The target is a plasmid stabilization protein from the Parcubacteria group.

Target sequence: MHRKLLFLHLSENDAREIAAYIADDNPTAAQRFRAAFGETTELLLRMPHIGSLRVSGKLALEDIRVVPVKDFERYFIFYRPIDEDIEIVRVLHGARDYASPF

Starting nanobody, numbered sequentially along the chain: QVQLQESGGGLVQAGDSLRLSCTTSGSIFSSYRMGWFRQAPGEEREFGASIDIFDTTEYADSVKGRFTISRDNAKNTVYLQMNSLKAEDTAVYYCAASSRFLARRASDFDYWGQGTQVTVSS

Here is the predicted structure of the unmutated complex.
């Protein structure tokens, strides 16, 4: 049995909204984002602890880690390794305050 | 955890259309890559179509242009619209789900339905 991705409800919506936002201006870039997002999640499946541990109050207690989306470096995947699985918590643009959304 | 149930199979004539449905149970349906596979008698189970969380679709060459996969997250249902059916499309059709974002091979899919028979008479 192989490692699974588990998308929290908010993270699925985050990813869809980002892809739609990019597509409104540049459909080709949106296609690249979707591919890069997929490649980044595959990296997390292979290397669950590669992301920087988010050490910020409540987030540190929840073992939240952060990686940038490949080639889309202002977009970040917030995730948590759980046993042998990867829980995708949020996908957010890097200019935001992230303490509140969790 | 996740349970899948196909419906809509049956006997049709070549050239006809048929729509398969797959209803899912589970809390994270919208997060899964959903797919349709098919298996003709004596053959290996083969990829037909899949749809990811962005609604991006993939199709096997043998069905491209004739089959359309879609999903309705509010109903936890994935569909396969099959147009211009041929005798070669006769198979048991399986709904499948993968928690992996990049999944194409049958081994990449973790959850499977029991299958629904589609028979196309020529």
């Amino acid at each position: 049995m192989h490692r699974k991705l588990l998308f929290l409800h908010l993270s699925e919506n985050d990813a869809r909204e980002i892809a739609a936002y990019i597509a409104d201006d540049n459909p080709t870039a949106a296609q690249r984002f979707r591919a890069a997002f997929g490649e980044t999640t595959e990296l997390l499946l292979r290397m669950p602890h590669i992301g920087s541990l988010r050490v910020s109050g409540k987030l540190a207690l929840e073992d939240i880690r952060v990686v940038p989306v490949k080639d889309f470096e202002r977009y970040f995947i917030f995730y948590r390794p759980i046993d042998e699985d990867i829980e995708i918590v949020r996908v957010l643009h890097g200019a935001r305050d992230y303490a509140s959304p969790f | 955890q996740v349970q899948l149930q196909e419906s809509g199979g049956g006997l049709v004539q070549a050239g006809d259309s048929l729509r398969l449905s797959c209803t899912t149970s589970g809390s994270i349906f919208s997060s899964y890559r959903m797919g349709w596979f098919r298996q003709a008698p004596g053959e290996e189970r083969e990829f037909g179509a899949s749809i990811d969380i962005f609604d991006t679709t993939e199709y096997a060459d043998s069905v491209k242009g004739r089959f359309t996969i879609s999903r309705d997250n509010a109903k936890n249902t994935v569909y396969l619209q099959m147009n211009s059916l041929k005798a070669e499309d006769t198979a048991v059709y399986y709904c499948a789900a993968s928690s992996r974002f990049l999944a194409r091979r049958a081994s990449d899919f973790d959850y499977w339905g029991q299958g629904t028979q589609v028979t196309v008479s020529s």

All structures and binding outcomes here are computed predictions, not measurements.

Problem: In the nanobody's CDR2, Phe54 rests against target Ala15, Arg16, Ala19, Arg34 and Phe37. What happens if we mutate Phe54 to Ser?

Solution: Predicted binding is weaker, and no reliable pose emerges. Serine is probably too small and polar to cover this largely nonpolar helical surface. We keep the starting design.

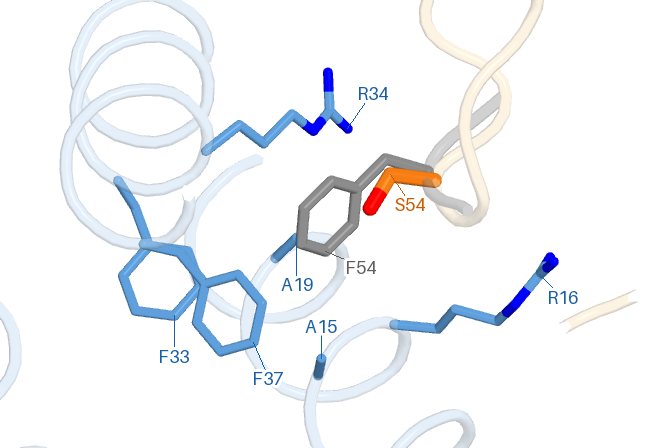
Phe54 to Ser near target Ala15, Ala19 and Phe37, with the old side chain gray, the new one orange and target residues blue. Throughout, dashed lines are the polar contacts of just the one model drawn; the text goes by what most predictions agree on, which may be fewer bonds.

Problem: Ser30, in CDR1, hydrogen-bonds to target Glu12. How does Ser30 to His fare?

Solution: Predicted binding is stronger, making this the best design so far. In a shifted pose, His30 touches target His9 and Glu12, hydrogen-bonds to His9, and forms a backbone-to-backbone hydrogen bond with target Phe7. The nanobody's Tyr32 also reaches target Phe7 and Gly38. Pairing with the target's strand may anchor the loop.

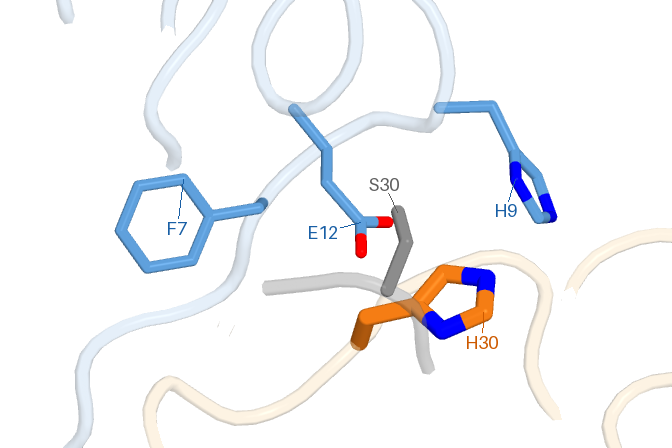
Ser30 to His beside target Phe7, His9 and Glu12.

Problem: His30 holds those contacts, while Phe54 covers target Ala15, Ala19, Phe33, Arg34 and Phe37. What if we combine His30 to Pro with Phe54 to Asn?

Solution: The predicted loss is large, with no dependable pose. Proline lacks a backbone NH for strand pairing, and asparagine puts a polar amide on a nonpolar patch. Either or both could be responsible.

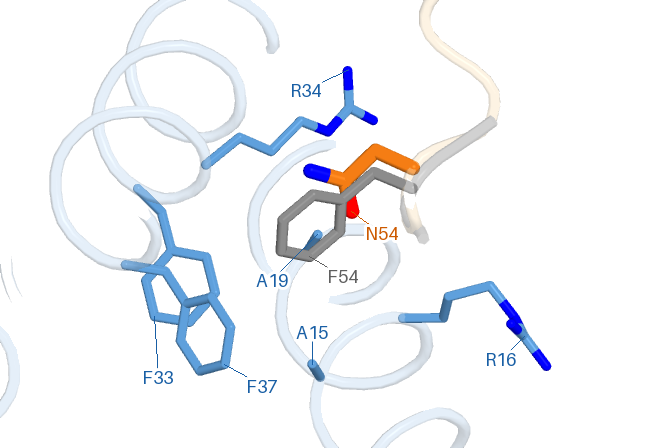
Phe54 to Asn beside target Ala15, Arg16, Arg34 and Phe37.

Problem: The patch under Phe54 is bordered by target Arg16 and Arg34. What does Phe54 to Glu do?

Solution: Predicted binding is much weaker, and the nanobody cannot be placed with confidence. Any attraction to the arginines apparently fails to replace the ring's hydrophobic contact.

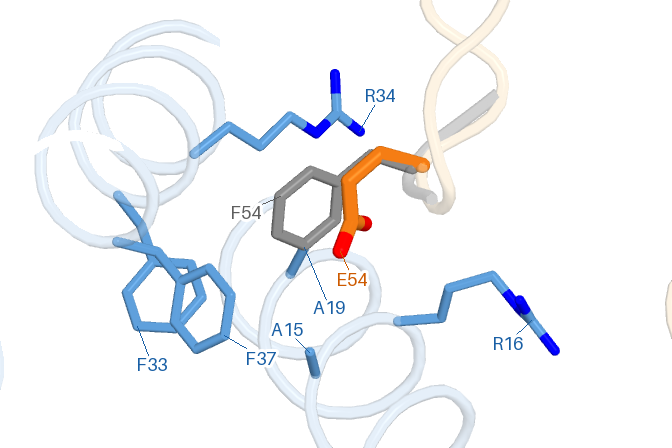
Phe54 to Glu near target Arg16, Arg34 and Phe37.

Problem: Ile28, in CDR1, only grazes target Phe7, Leu8 and His9. What follows from Ile28 to Leu?

Solution: A large predicted loss follows, and the pose becomes uncertain. Such light contacts do not explain it, though isoleucine's branching near the backbone may favor an extended loop.

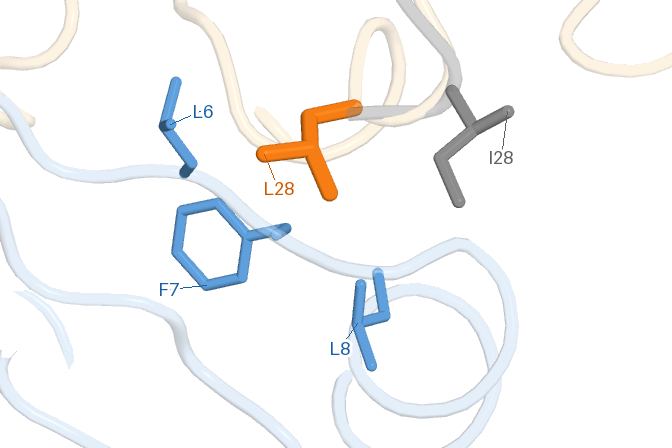
Ile28 to Leu near target Leu6, Phe7 and Leu8.

Problem: Its neighbor Phe29 lies against target Leu6. What do you expect from Phe29 to Asp?

Solution: Predicted binding is far weaker, without a trustworthy pose. A small, charged side chain is probably a poor partner for leucine, and target Glu87 nearby may repel it.

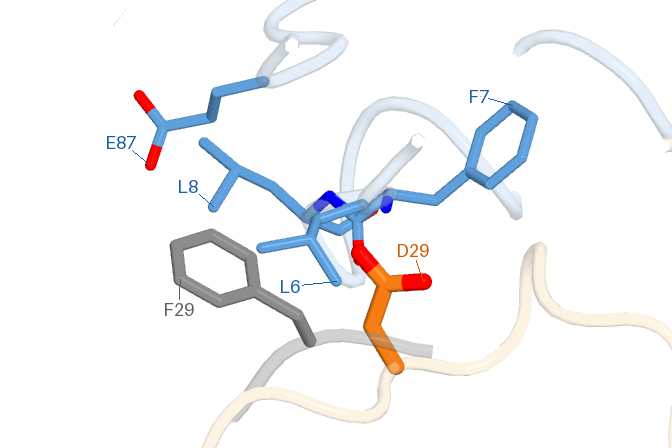
Phe29 to Asp near target Leu6, Leu8 and Glu87.

Problem: His30 contacts target Phe7, His9 and Glu12, and Tyr111 in CDR3 touches target Lys4. How do His30 to Thr and Tyr111 to Trp fare together?

Solution: They bring a large predicted gain, and both carry forward in the best design so far. Thr30 keeps the backbone bond to target Phe7 and nestles against Phe7 and Glu12. Trp111 spans target Lys4 and Leu6. The nanobody's Ile28 now meets target Leu8 and pairs its backbone with target His9. Longer strand pairing and a broader ring may both help, but this round cannot divide the credit.

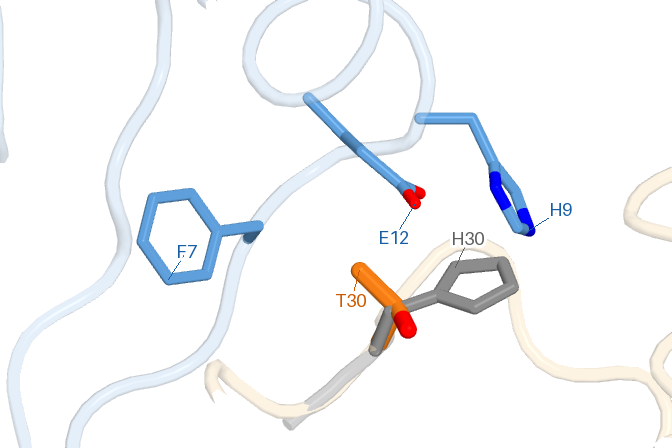
His30 to Thr beside target Phe7, His9 and Glu12.

Problem: Thr30 now sits against target Phe7 and Glu12. What is the effect of Thr30 to Ser, which removes a methyl group?

Solution: Predicted binding is much weaker. Ser30 hydrogen-bonds to target Glu12, but the pose moves and its backbone bond to Phe7 disappears. Ile28 loses target Leu8 and His9, and Phe29 leaves target Leu6. In this design, the methyl seems to help hold CDR1 along the strand.

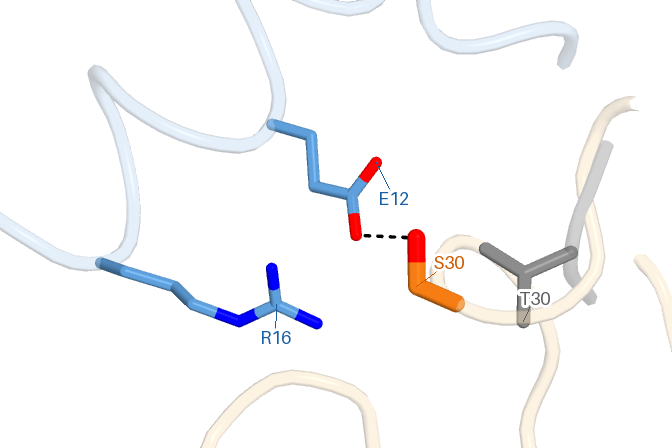
Thr30 to Ser near target Glu12 and Arg16.

Problem: Phe54 fills its helical patch, and Ser99 in CDR3 touches target Lys4 and Leu5. What about Phe54 to Ile together with Ser99 to Arg?

Solution: The pair gives a large predicted loss and no credible pose. Isoleucine is nonpolar but lacks a broad ring, while arginine brings bulk and positive charge near target Lys4. Neither can be blamed alone.

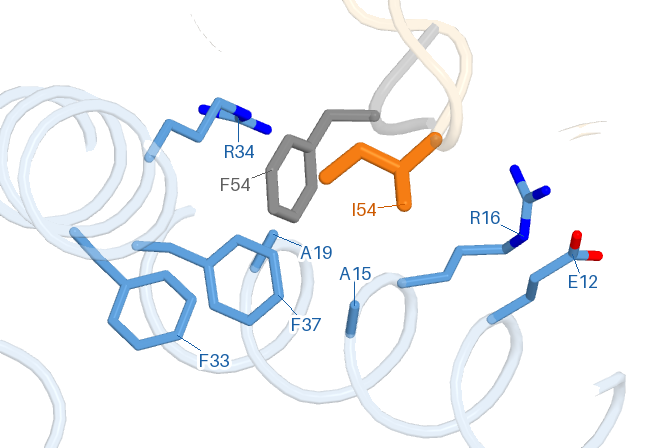
Phe54 to Ile among target Ala15, Ala19, Phe33 and Phe37.

Problem: Return to Thr30, backbone-bonded to target Phe7 and touching the acidic Glu12. Where does Thr30 to Lys lead?

Solution: Predicted binding is far weaker, and the docking is unresolved. Although lysine could form a salt bridge, its long, flexible chain may fit poorly beside the strand.

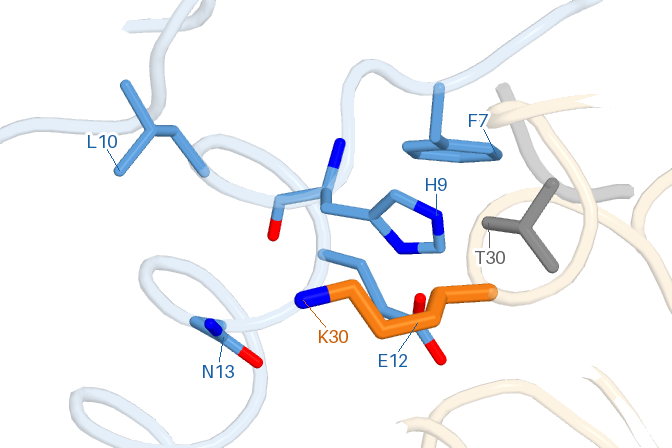
Thr30 to Lys near target Phe7, His9 and Glu12.

Problem: Phe54's contacts include target Ala19, Phe33 and Phe37, as well as Arg16 and Arg34. How does Phe54 to Lys compare?

Solution: The predicted loss is large, with no convincing placement. The arginines may repel lysine, but since serine and glutamate also lose, the missing ring is the likelier common cause.

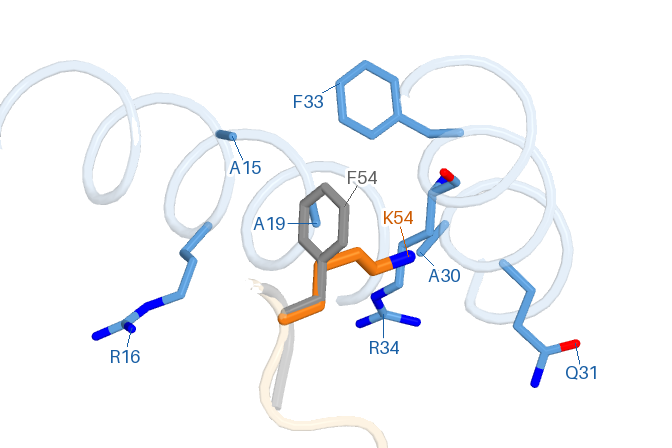
Phe54 to Lys near target Arg16, Phe33 and Arg34.

Problem: Phe101, in CDR3, touches target Ala35, Gly38 and Glu42, and its backbone hydrogen-bonds to Glu42. What comes of Phe101 to Ile?

Solution: Predicted binding is about the same, so Phe101 stays. In an altered pose, Ile101 meets target Phe7, Phe37 and Gly38, and Thr30 hydrogen-bonds to target Glu12 and Arg16. These contacts may offset the strand contacts that Ile28 and Phe29 give up.

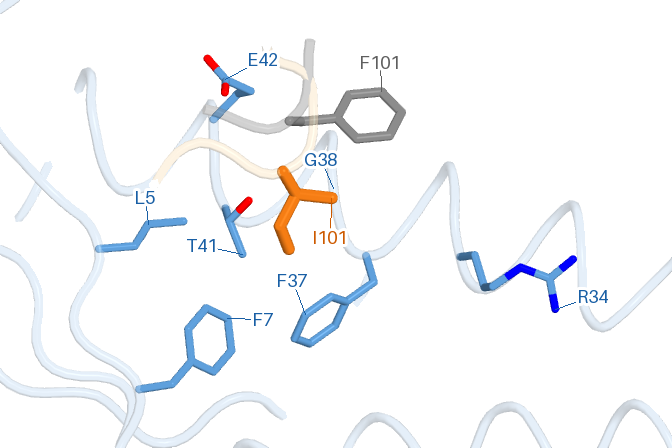
Phe101 to Ile among target Phe7, Phe37, Gly38 and Glu42.

Problem: Thr30 meets target Phe7 through both backbone bonding and packing. What happens with Thr30 to Gly?

Solution: Predicted binding is much weaker. Gly30 merely brushes target Glu12, the bond to Phe7 is gone, and Ile28 and Phe29 lose strand contacts. With no side chain here, the loop is probably too loose.

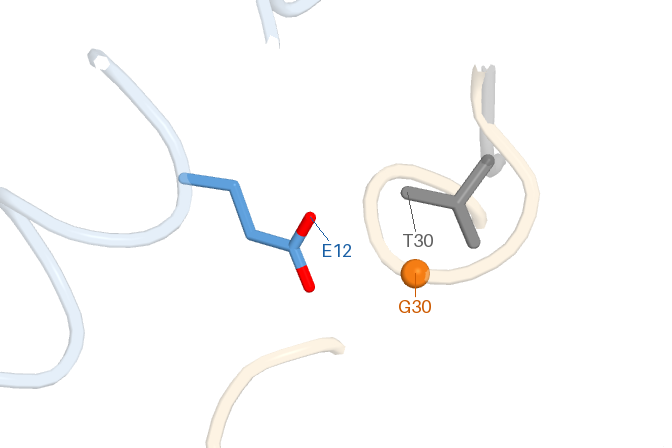
Thr30 to Gly near target Glu12.

Problem: Phe29 now lies against target Leu6, Phe7, Leu8 and Glu87. What does the polar but uncharged Phe29 to Asn do?

Solution: It causes a large predicted loss. Asn29 makes no lasting target contact, the pose shifts, and Ile28 and Thr30 lose their backbone bonds to the strand. Charge alone, then, is unlikely to explain the aspartate result.

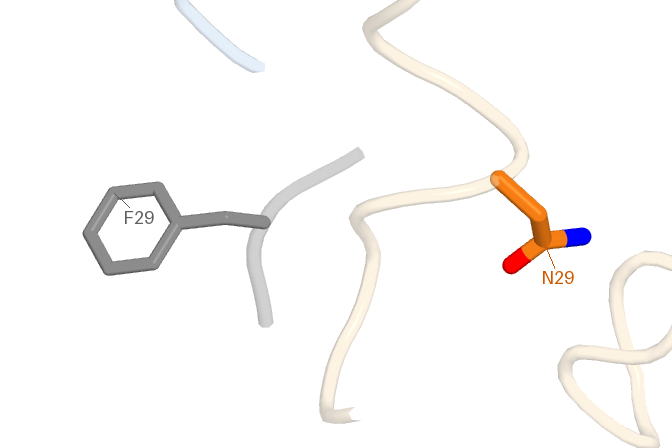
Close-up of Phe29 to Asn.

Problem: Tyr32, in CDR1, rests on target Phe7, Phe37 and Gly38. What would you expect of Tyr32 to Lys?

Solution: Predicted binding is far weaker. Lys32 touches target Leu5 and Phe7 and hydrogen-bonds to Thr41, but leaves Phe37 and Gly38. Thr30, Phe54 and Phe101 also lose some packing. The new bond apparently cannot replace a ring bridging strand and helix.

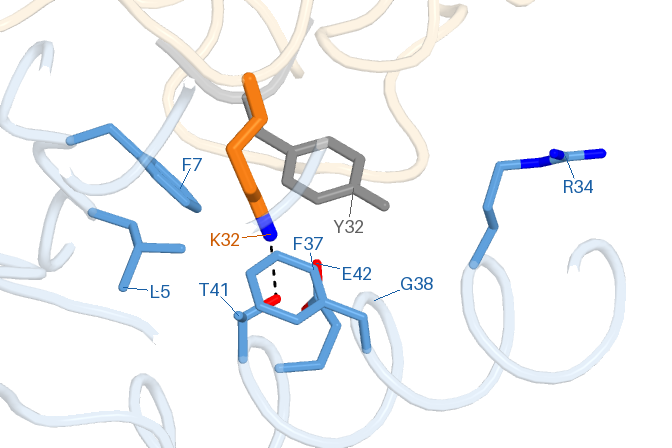
Tyr32 to Lys among target Leu5, Phe7, Phe37 and Thr41.

Problem: Thr30 contacts target Phe7 and Glu12, and Phe101 contacts target Ala35, Gly38 and Glu42. What if Thr30 to Ser and Phe101 to Ile come together?

Solution: Predicted binding is essentially unchanged, and neither mutation is kept. The pose shifts, with Ser30 hydrogen-bonding to target Glu12 and Arg16, and Ile101 meeting target Phe7, Phe37 and Gly38. Because Thr30 to Ser alone loses heavily, Ile101 seems to support an arrangement that relies less on CDR1 strand pairing.

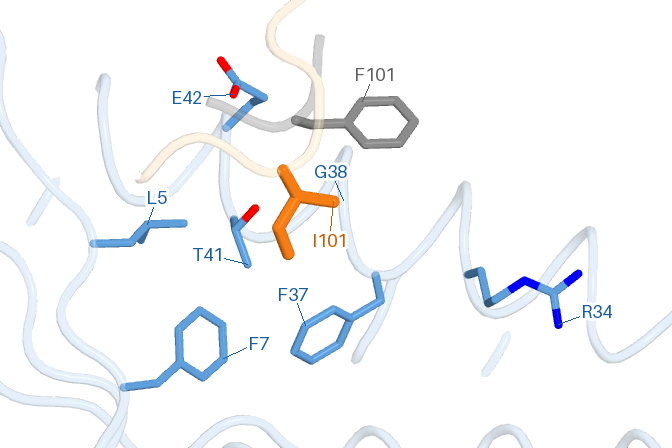
Phe101 to Ile near target Phe7, Phe37 and Gly38.

Problem: Phe29's partners include the hydrophobic target residues Leu6 and Leu8. How does Phe29 to Val fare?

Solution: The result is a large predicted loss. Val29 finds no stable contact, and the shifted pose lacks the strand bonds from Ile28 and Thr30. Being nonpolar seems insufficient without phenylalanine's reach.

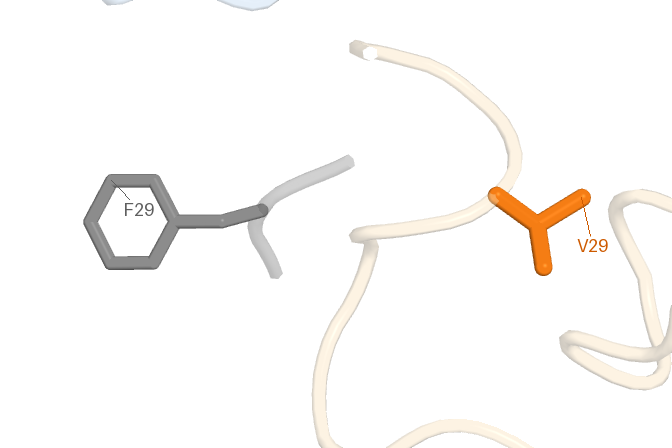
Close-up of Phe29 to Val.

Problem: Trp111 lies across target Lys4 and Leu6. What happens if we reverse it, Trp111 to Tyr, while keeping Thr30?

Solution: Predicted binding is much weaker. Tyr111 only skims target Lys4 and misses Leu6. This isolates a contribution from tryptophan, probably because its larger ring covers more of the strand.

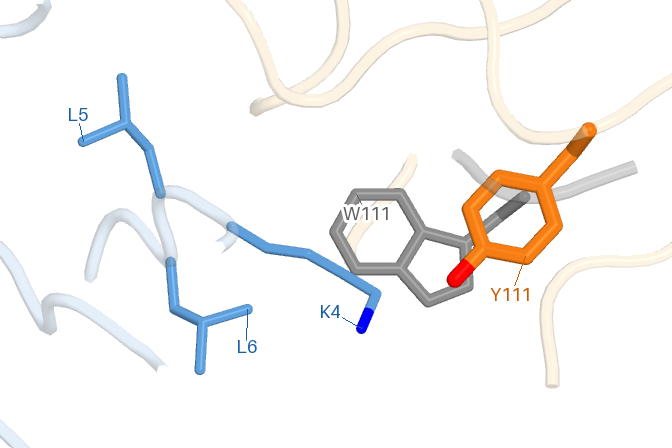
Trp111 to Tyr beside target Lys4, Leu5 and Leu6.

Problem: Phe29 covers target Leu6, Phe7, Leu8 and Glu87. What is the outcome of Phe29 to Ser?

Solution: The predicted loss is large. Ser29 has no persistent target contact, the pose moves, and Ile28 and Thr30 again come unpaired from the strand. Every smaller replacement tried here loses, suggesting that the ring anchors CDR1.

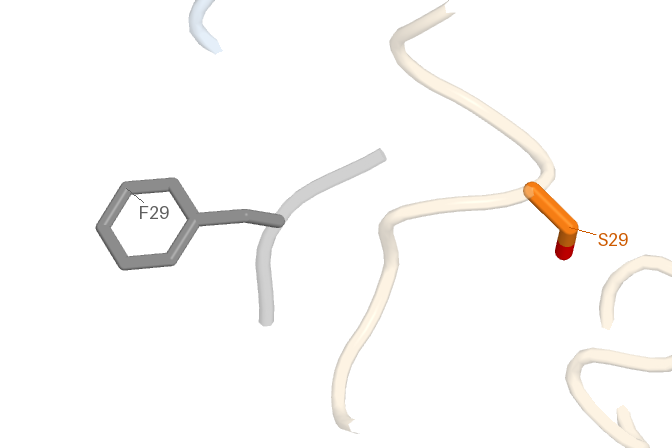
Close-up of Phe29 to Ser.

The best design overall comes from round 7 and differs from the start by Ser30 to Thr and Tyr111 to Trp. Its predicted binding is much stronger, and its interface is modelled with confidence.

Final sequence: QVQLQESGGGLVQAGDSLRLSCTTSGSIFTSYRMGWFRQAPGEEREFGASIDIFDTTEYADSVKGRFTISRDNAKNTVYLQMNSLKAEDTAVYYCAASSRFLARRASDFDWWGQGTQVTVSS

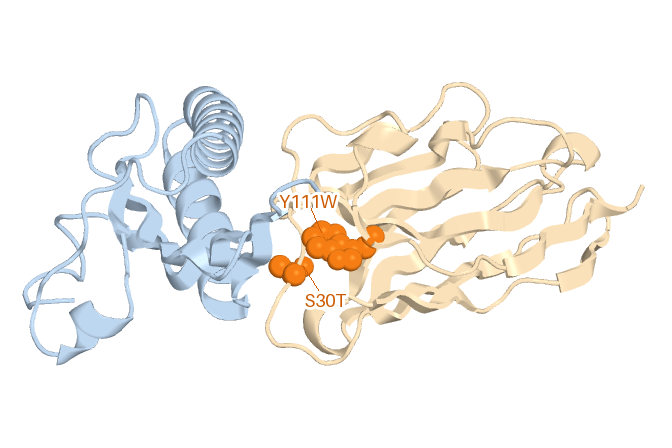
The final complex, with the target pale blue, the nanobody pale orange and the changed side chains as orange spheres.

The predictions favor a binder that grips both the target's strand, from Lys4 toward His9, and the adjoining helices. Along the strand, they favor backbone pairing from the nanobody's Ile28 and compact, branched Thr30, a large ring at Phe29 against target Leu6 and Leu8, and the broad Trp111 over target Lys4 and Leu6. On the helices, they favor aromatic Phe54 against target Ala15, Ala19, Phe33 and Phe37, with Tyr32 bridging target Phe7 and Phe37. The nanobody's Arg71 and Arg100 form salt bridges to target Glu12 and Glu42, though no round tests them. Position 101 accepts either phenylalanine or isoleucine.

The predictions argue against small or charged residues at nanobody positions 29 and 54, lysine at 30 or 32, leucine at 28, glycine at 30 and tyrosine at 111. Serine at 30 matches threonine only alongside Ile101.